# Redesigning a minibinder against acylphosphatase, step by step

Our target was a eukaryotic acylphosphatase.

Target sequence: METHTYHIRGKVQNVMFRQTLIRAALNRGLRGGATNEKPDKHLVSLTLSGQKNKIDEIINFLKSGQSLNSWHAQAQSVNELPNVIPIEQHQVTTDNVDQFHWNPSVQFYLN

Starting minibinder: SREELRREFEELIREIDELKAYLDENHPDERAVRQAVPFLRDDVANMLFYLDVDLEEDIEDLRRARSNLRFLRAHVEQ

This is the structural model for those sequences.
């Protein structure tokens, strides 16, 4: 069990980035949370908690620069933070991701 | 132009605020839609604050945000 927080920069706001990542975390048995940071529209913070190899699957996908979904959400950089942002402080979490009425037209490439 | 985009983003903020008021009055129980509105507003506010030199990205951001607002409205109009 490990918990890590990252700053992710790229095309990451208003493109279903948080929802794609958190659903992928949920599918892997992880806990997590993601937050659109202000005022930088190209910055998201991400906390993942669980098995290291499952966390690495997501982080390695992000580092590859591949689009996460059909709206072209993608990371240009991933940097681990020295301190953890607790999951309950995030906007979208593995506990609440299905409680929002998000646009379902997006096709997920990271599952 | 950047000035035209700024006016359109500001109009979008007003439209989101109008949707919130409508939901507060007419659909207080639509929790899923109501919880999504402030995230959309925050995203648009970030776009407006962070207007950059890439006009094409700003136009695409505006189009996507409008599509998301229309999607939320359509849910409550069923």
């Amino acid at each position: 069990m490990e918990t890590h927080t990252y700053h992710i920069r790229g095309k990451v706001q208003n493109v279903m980035f948080r929802q794609t990542l958190i659903r992928a975390a949920l599918n892997r048995g992880l806990r997590g949370g993601a937050t659109n940071e202000k005022p930088d529209k190209h910055l998201v913070s991400l906390t993942l908690s669980g098995q290291k190899n499952k966390i690495d699957e997501i982080i390695n996908f992000l580092k590859s620069g591949q689009s996460l979904n059909s709206w072209h959400a993608q990371a240009q950089s991933v940097n681990e933070l020295p301190n953890v942002i607790p999951i309950e402080q995030h906007q979208v979490t593995t506990d609440n991701v299905d409680q929002f009425h998000w646009n379902p037209s997006v096709q997920f490439y990271l599952n | 132009s950047r000035e035209e985009l700024r006016r359109e983003f500001e109009e979008l903020i007003r439209e989101i605020d109008e949707l919130k008021a409508y939901l507060d009055e007419n659909h207080p129980d639509e929790r899923a839609v109501r919880q999504a509105v402030p995230f959309l507003r925050d995203d648009v506010a970030n776009m407006l604050f962070y207007l950059d030199v890439d006009l094409e990205e700003d136009i695409e951001d505006l189009r996507r945000a409008r599509s998301n607002l229309r999607f939320l409205r359509a849910h409550v109009e069923q």

Every structure and outcome here is a model's prediction of the interface, and none was measured in a laboratory.

## 1. R31D/D43E

We began on the binder's second helix, where Arg31 had no steady contact and Asp43 hydrogen-bonded to the target's Asn36. Predicted affinity decreased, so the starting sequence remained the working design.

Glu43 reached the target's Arg18 for a salt bridge, but binder residues 32, 42 and 46 each lost a contact. Those losses may have outweighed the new charge pair.

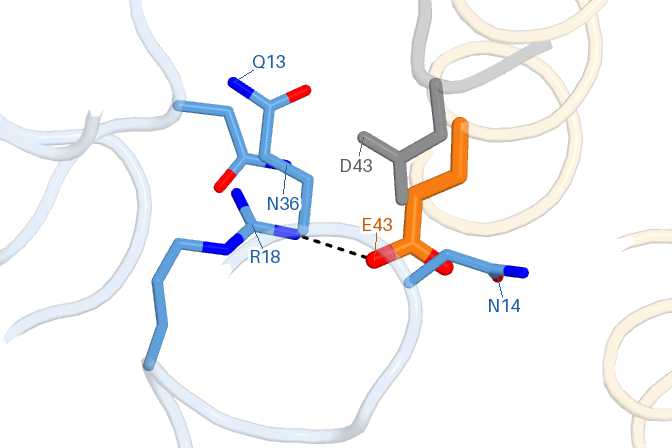
D43E near the target's Asn36 and Arg18, with the old side chain gray, the new one orange and target residues blue. In every panel, a dashed line is a polar contact in that particular model; the discussion ignores those that don't recur across predictions.

## 2. D61E/H75L

On the third helix, Asp61 paired with the target's Lys11 and Lys41, while His75 packed against and hydrogen-bonded to the target's His101. The calculation strongly disfavored this variant.

The model could not place it reliably. Glutamate keeps the charge, so perhaps its extra length fitted poorly between the lysines, though the two substitutions could not be separated.

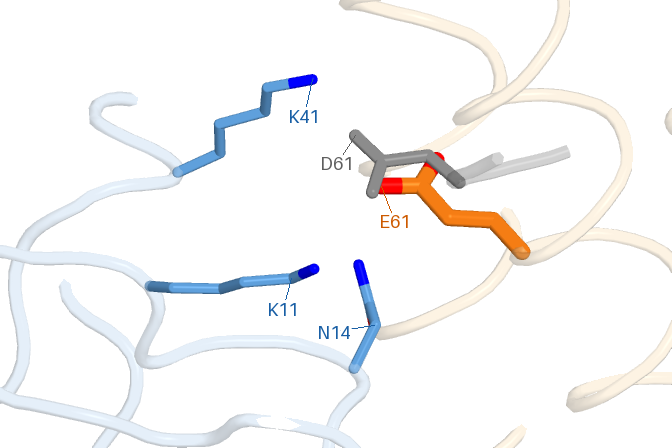
D61E with the target's Lys11, Asn14 and Lys41.

## 3. D43E/S67Q/H75L

Asp43 and His75 held their bonds to the target's Asn36 and His101, and Ser67 only grazed its Asn103. Predicted affinity was lower.

Glu43 engaged the target's Asn14 and Arg18, Gln67 stayed peripheral, and Leu75 kept the packing without the hydrogen bond. Thinner packing along the second helix may explain the decline.

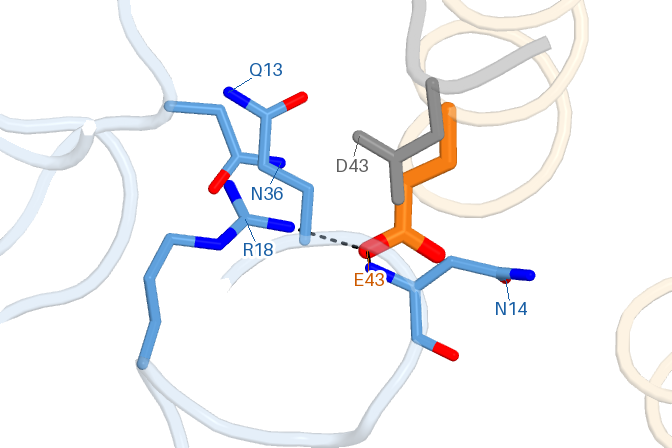
D43E with the target's Asn14, Arg18 and Asn36.

## 4. D42A/F49Y

The binder's Asp42 formed a salt bridge with the target's Lys38, and Phe49 rested on its Pro39. This pair came out behind in the prediction.

Tyr49 still lay against the proline, whereas Ala42 made no lasting contact. The missing salt bridge was the likelier cost.

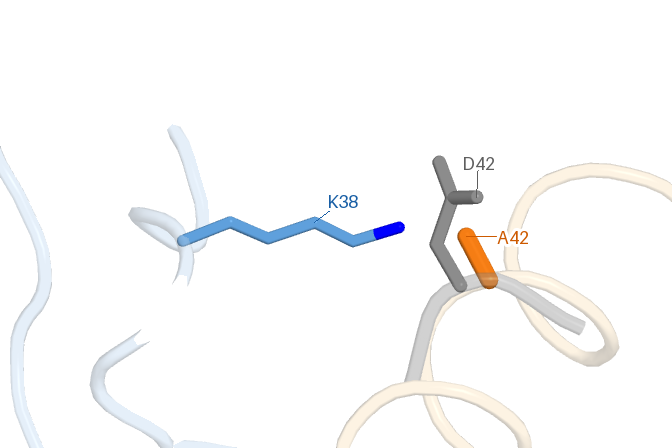
D42A beside the target's Lys38.

## 5. A36Q/F39G/D42P

Here Ala36 skimmed the target's Phe100 and His101, Phe39 packed against its Gln91, Phe100 and Trp102, and Asp42 paired with its Lys38. Predicted affinity decreased.

Gln36 gained packing and a hydrogen bond, but Gly39 touched nothing consistently and Pro42 gave up the salt bridge. Glycine and proline also tend to destabilize helices, which probably added to the cost of removing the ring.

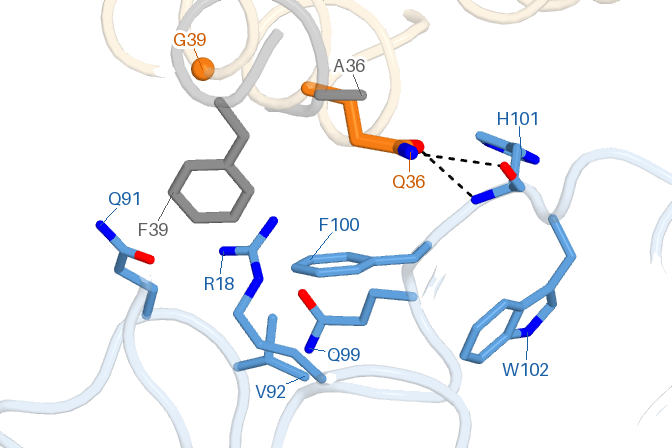
F39G and A36Q near the target's Gln91, Phe100, His101 and Trp102.

## 6. F49V/E57R/S67D

Phe49 lay on the target's Pro39, Glu57 paired with its Lys11 and Lys41, and Ser67 brushed its Asn103. The calculation disfavored the combination.

Val49 scarcely reached the proline, and Asp67 added little. Arg57 kept a hydrogen bond to the target's His42 but lost both salt bridges. A positive charge beside two lysines was a plausible liability.

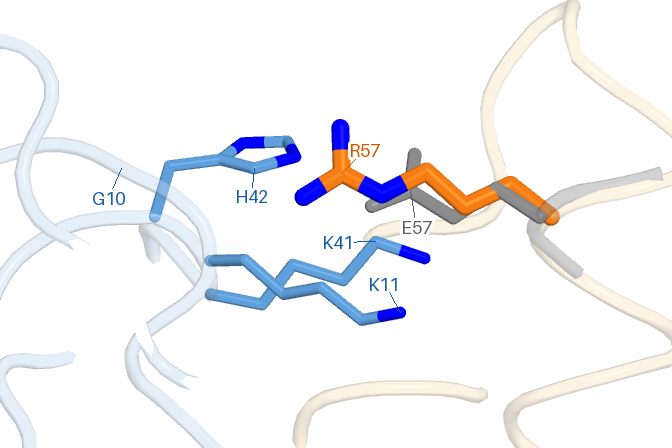
E57R with the target's Lys11, Lys41 and His42.

## 7. F49Y/S67Q

Again we had Phe49 on the target's Pro39 and Ser67 at the edge of its Asn103. Predicted affinity increased, and this became the working design.

Tyr49 preserved the ring against the proline, and Gln67 lightly touched the target's Asn103 and Ser105. These small differences did not explain the gain.

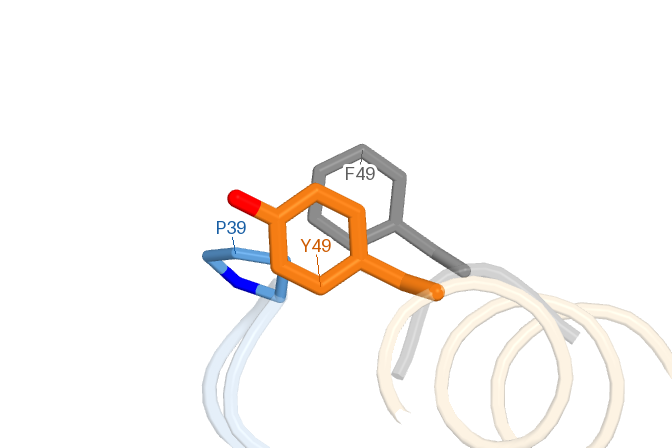
F49Y against the target's Pro39.

## 8. A32S/Y50R/N68V

Ala32 nestled against the target's Phe100 and His101, Tyr50 covered its Asp40, Lys41 and His42, and Asn68 touched its Asn14 and Trp71. Predicted affinity was much lower.

No trustworthy complex emerged. One suspect was Arg50, which replaced a broad ring with a positive charge near the target's lysines.

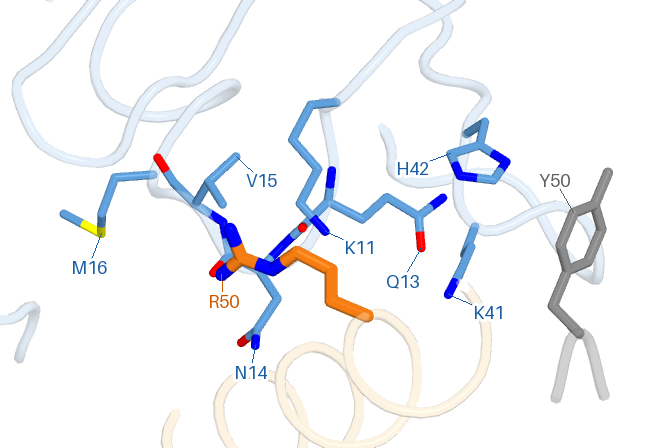
Y50R overlaid on the working design's pose, near the target's Lys11, Lys41 and His42.

## 9. F39V/D58T/F71L

Phe39 met the target's Gln91 and Phe100, Asp58 paired with its Lys41, and Phe71 spread across its loop from His101 to Pro104. The variant came out far behind in the prediction.

Its placement was uncertain. Shrinking two aromatic side chains while removing a charge pair probably took away too much at once.

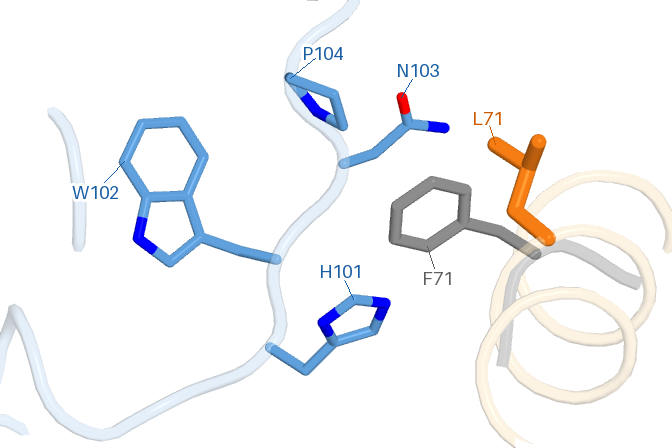
F71L overlaid on the working design's pose, beside the target's His101 through Pro104.

## 10. Q35F/D43E

Gln35 leaned on the target's Phe100, and Asp43 contacted its Asn14 and Asn36. Predicted affinity was essentially unchanged, so we kept the design from step 7.

Phe35 packed against the target's Gln99, while Glu43 made only glancing contacts. The binder's Ala36 and Phe39 gained packing as Ala32 lost its hold, apparently an even trade.

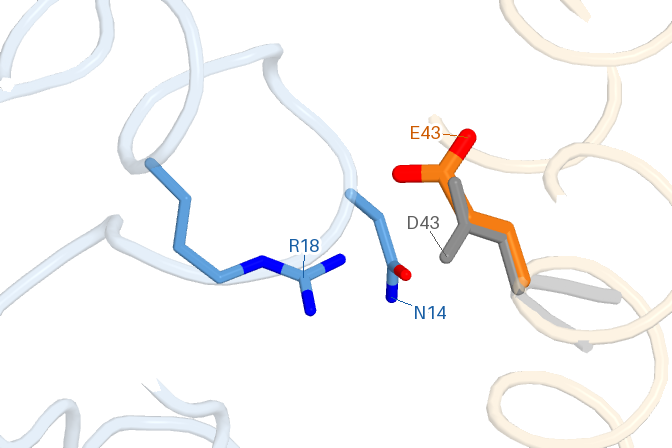
D43E near the target's Asn14 and Arg18, with the old binder overlaid on the new pose.

## 11. D43Q/Y49E/F71K

Asp43 sat by the target's Asn14 and Asn36, Tyr49 on its Pro39, and Phe71 along its His101 loop. Predicted affinity decreased sharply.

The model found no convincing arrangement. Two packing rings had become charged, flexible chains, which likely suited those surfaces poorly.

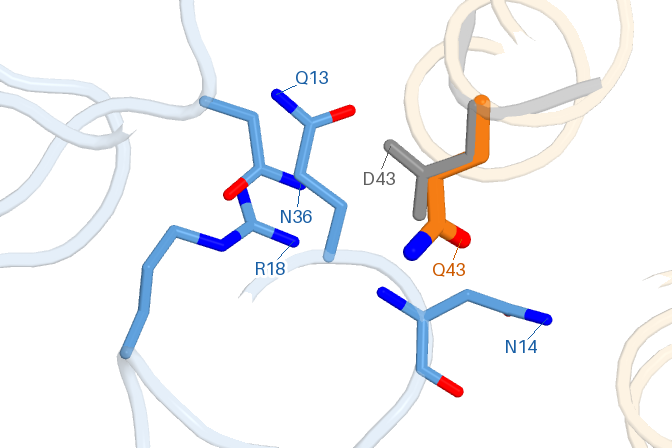
D43Q overlaid on the working design's pose, with the target's Asn14, Arg18 and Asn36.

## 12. D61N/A65E

Asp61 bridged the target's Lys11 and Lys41, and Ala65 just reached its Asn14. This pair was heavily disfavored by the calculation.

Again there was no dependable structure. Together with step 2, this suggested that position 61 needed both aspartate's charge and its short reach, although neither step changed it alone.

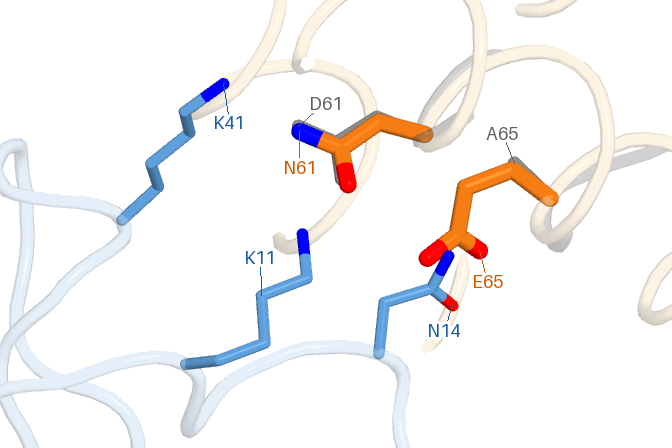
D61N and A65E overlaid on the working design's pose, near the target's Lys11, Asn14 and Lys41.

## 13. E56P/N68F/H75L

Glu56 had no regular partner, Asn68 touched the target's Asn14 and Trp71, and His75 packed against its His101. Predicted affinity was higher, and all three substitutions were carried forward.

Phe68 now lay across the target's His101, Trp102, Asn103 and Pro104. Leu75 kept its packing, and Pro56 stayed off the interface. A large ring on that ring-rich loop was the most plausible contributor, though it was not isolated.

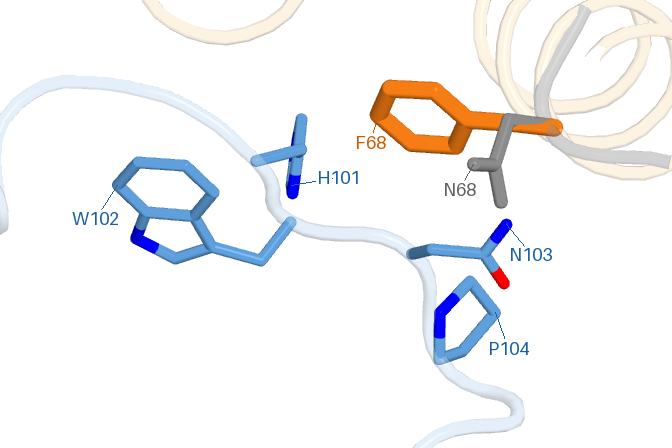
N68F against the target's His101 through Pro104, with the old binder overlaid on the new pose.

## 14. R31D/Q35F

Arg31 now grazed the target's Gln99, and Gln35 packed against its Gln99 and Phe100. The variant came out ahead in the prediction and became the working design.

Asp31 remained marginal, Phe35 settled on the target's Phe100, and the binder's Phe39 regained the target's Gln91 and Trp102. Aromatic packing may have helped, but Q35F had brought no net gain in step 10, so context seemed to matter.

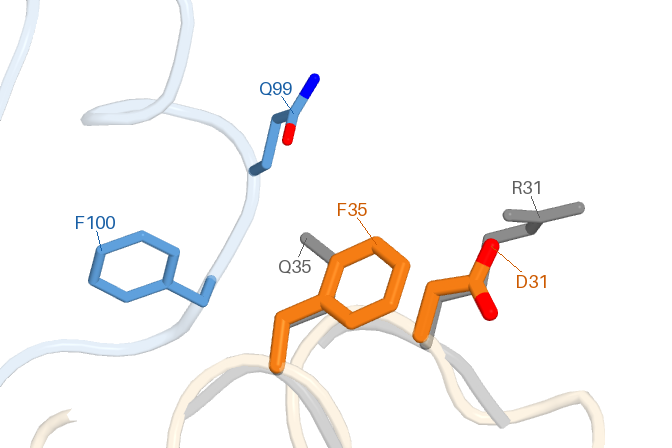
Q35F and R31D beside the target's Gln99 and Phe100.

## 15. Y49F/R64A

Tyr49 had shifted onto the target's Lys38, while Arg64 packed against its Trp71 and made a backbone hydrogen bond with its Asn103. Predicted affinity was far lower.

The binder could not be positioned with confidence. Phenylalanine had been compatible with the starting complex, so suspicion fell mainly on Ala64, too short to cover a tryptophan as arginine did.

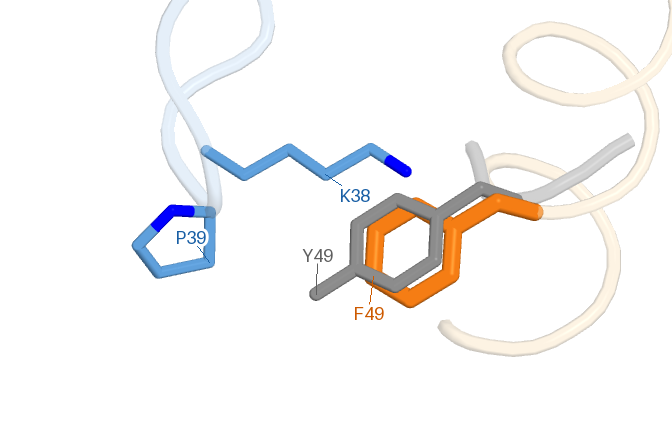
Y49F overlaid on the working design's pose, with the target's Lys38 and Pro39.

## 16. A36E/F39R/D54N

Ala36 touched the target's Phe100, Phe39 packed among its Gln91, Val92, Phe100 and Trp102, and Asp54 brushed its Lys41. The calculation strongly disfavored this set.

No reliable complex was produced. Placing two charges against a largely hydrophobic patch was the probable difficulty.

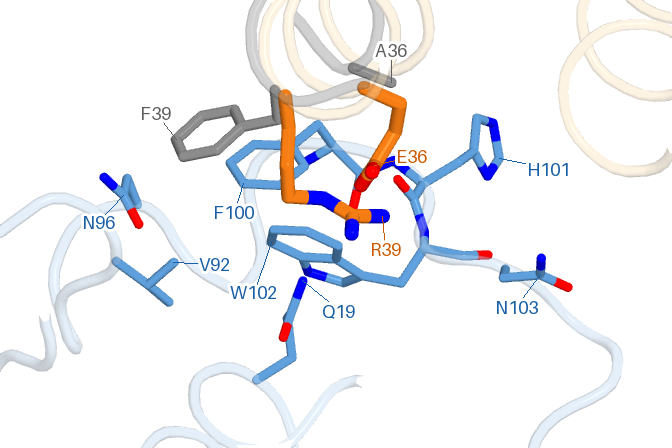
F39R and A36E overlaid on the working design's pose, near the target's Val92, Phe100 and Trp102.

## 17. D43E/V53E/D58G

By now Asp43 paired with the target's Arg18, Val53 packed against its Lys41, and Asp58 hardly touched that lysine. Predicted affinity increased, and we kept all three.

Glu43 retained the salt bridge, Glu53 skirted the target's Lys41 and His42, and Gly58 made no stable contact. The binder's Phe39 traded the target's Gln91 and Trp102 for Arg18 and Gln19. That repacking may have helped, but D43E's mixed history argued against crediting it alone.

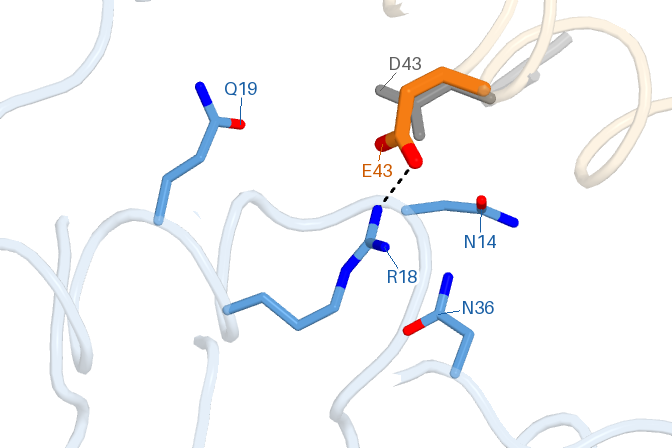
D43E with the target's Asn14, Arg18, Gln19 and Asn36.

## What this target wants from a binder

Step 17 gave the best design, with a confidently modelled interface and a much higher predicted affinity than the start.

Final minibinder: SREELRREFEELIREIDELKAYLDENHPDEDAVRFAVPFLRDEVANMLYYLDEDLPEGIEDLRRARQFLRFLRALVEQ

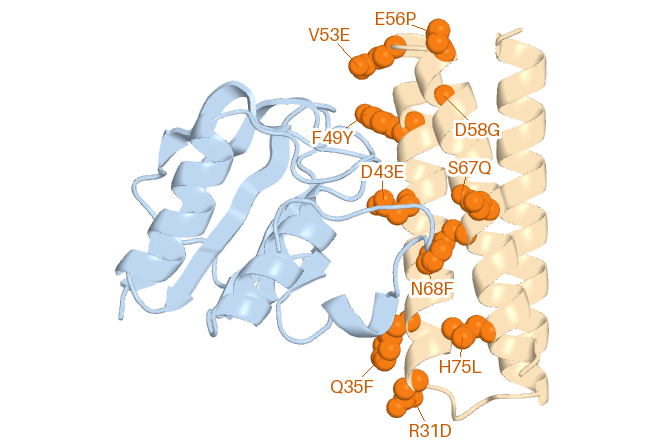
The final complex, with the target pale blue, the binder pale orange and side chains that differ from the start as orange spheres.

The predictions favored aromatic packing on the target's stretch from Gln99 to Pro104. The binder's Phe35 and Phe39 met Phe100, with a small Ala36 alongside, while Phe68, Phe71 and Leu75 covered His101 through Pro104. Elsewhere, they favored rings at binder positions 49 and 50 against the target's Lys38 through Lys41, and a long arginine at 64 against its Trp71.

They also favored acids facing the target's positive charges: Glu57 by Lys11 and Lys41, and Glu43 by Arg18, where the preferred length depended on context. The binder's Asn46 and Gln67 supplied hydrogen bonds. Asp61 seemed worth keeping, although it was not among the final contacts.

Most substitutions came in groups, so the warnings are inferences too. The predictions disfavored variants that shrank the rings at 39, 49 or 71 or replaced them with charges, truncated Arg64, or put arginine at 50 or 57 beside the target's lysines.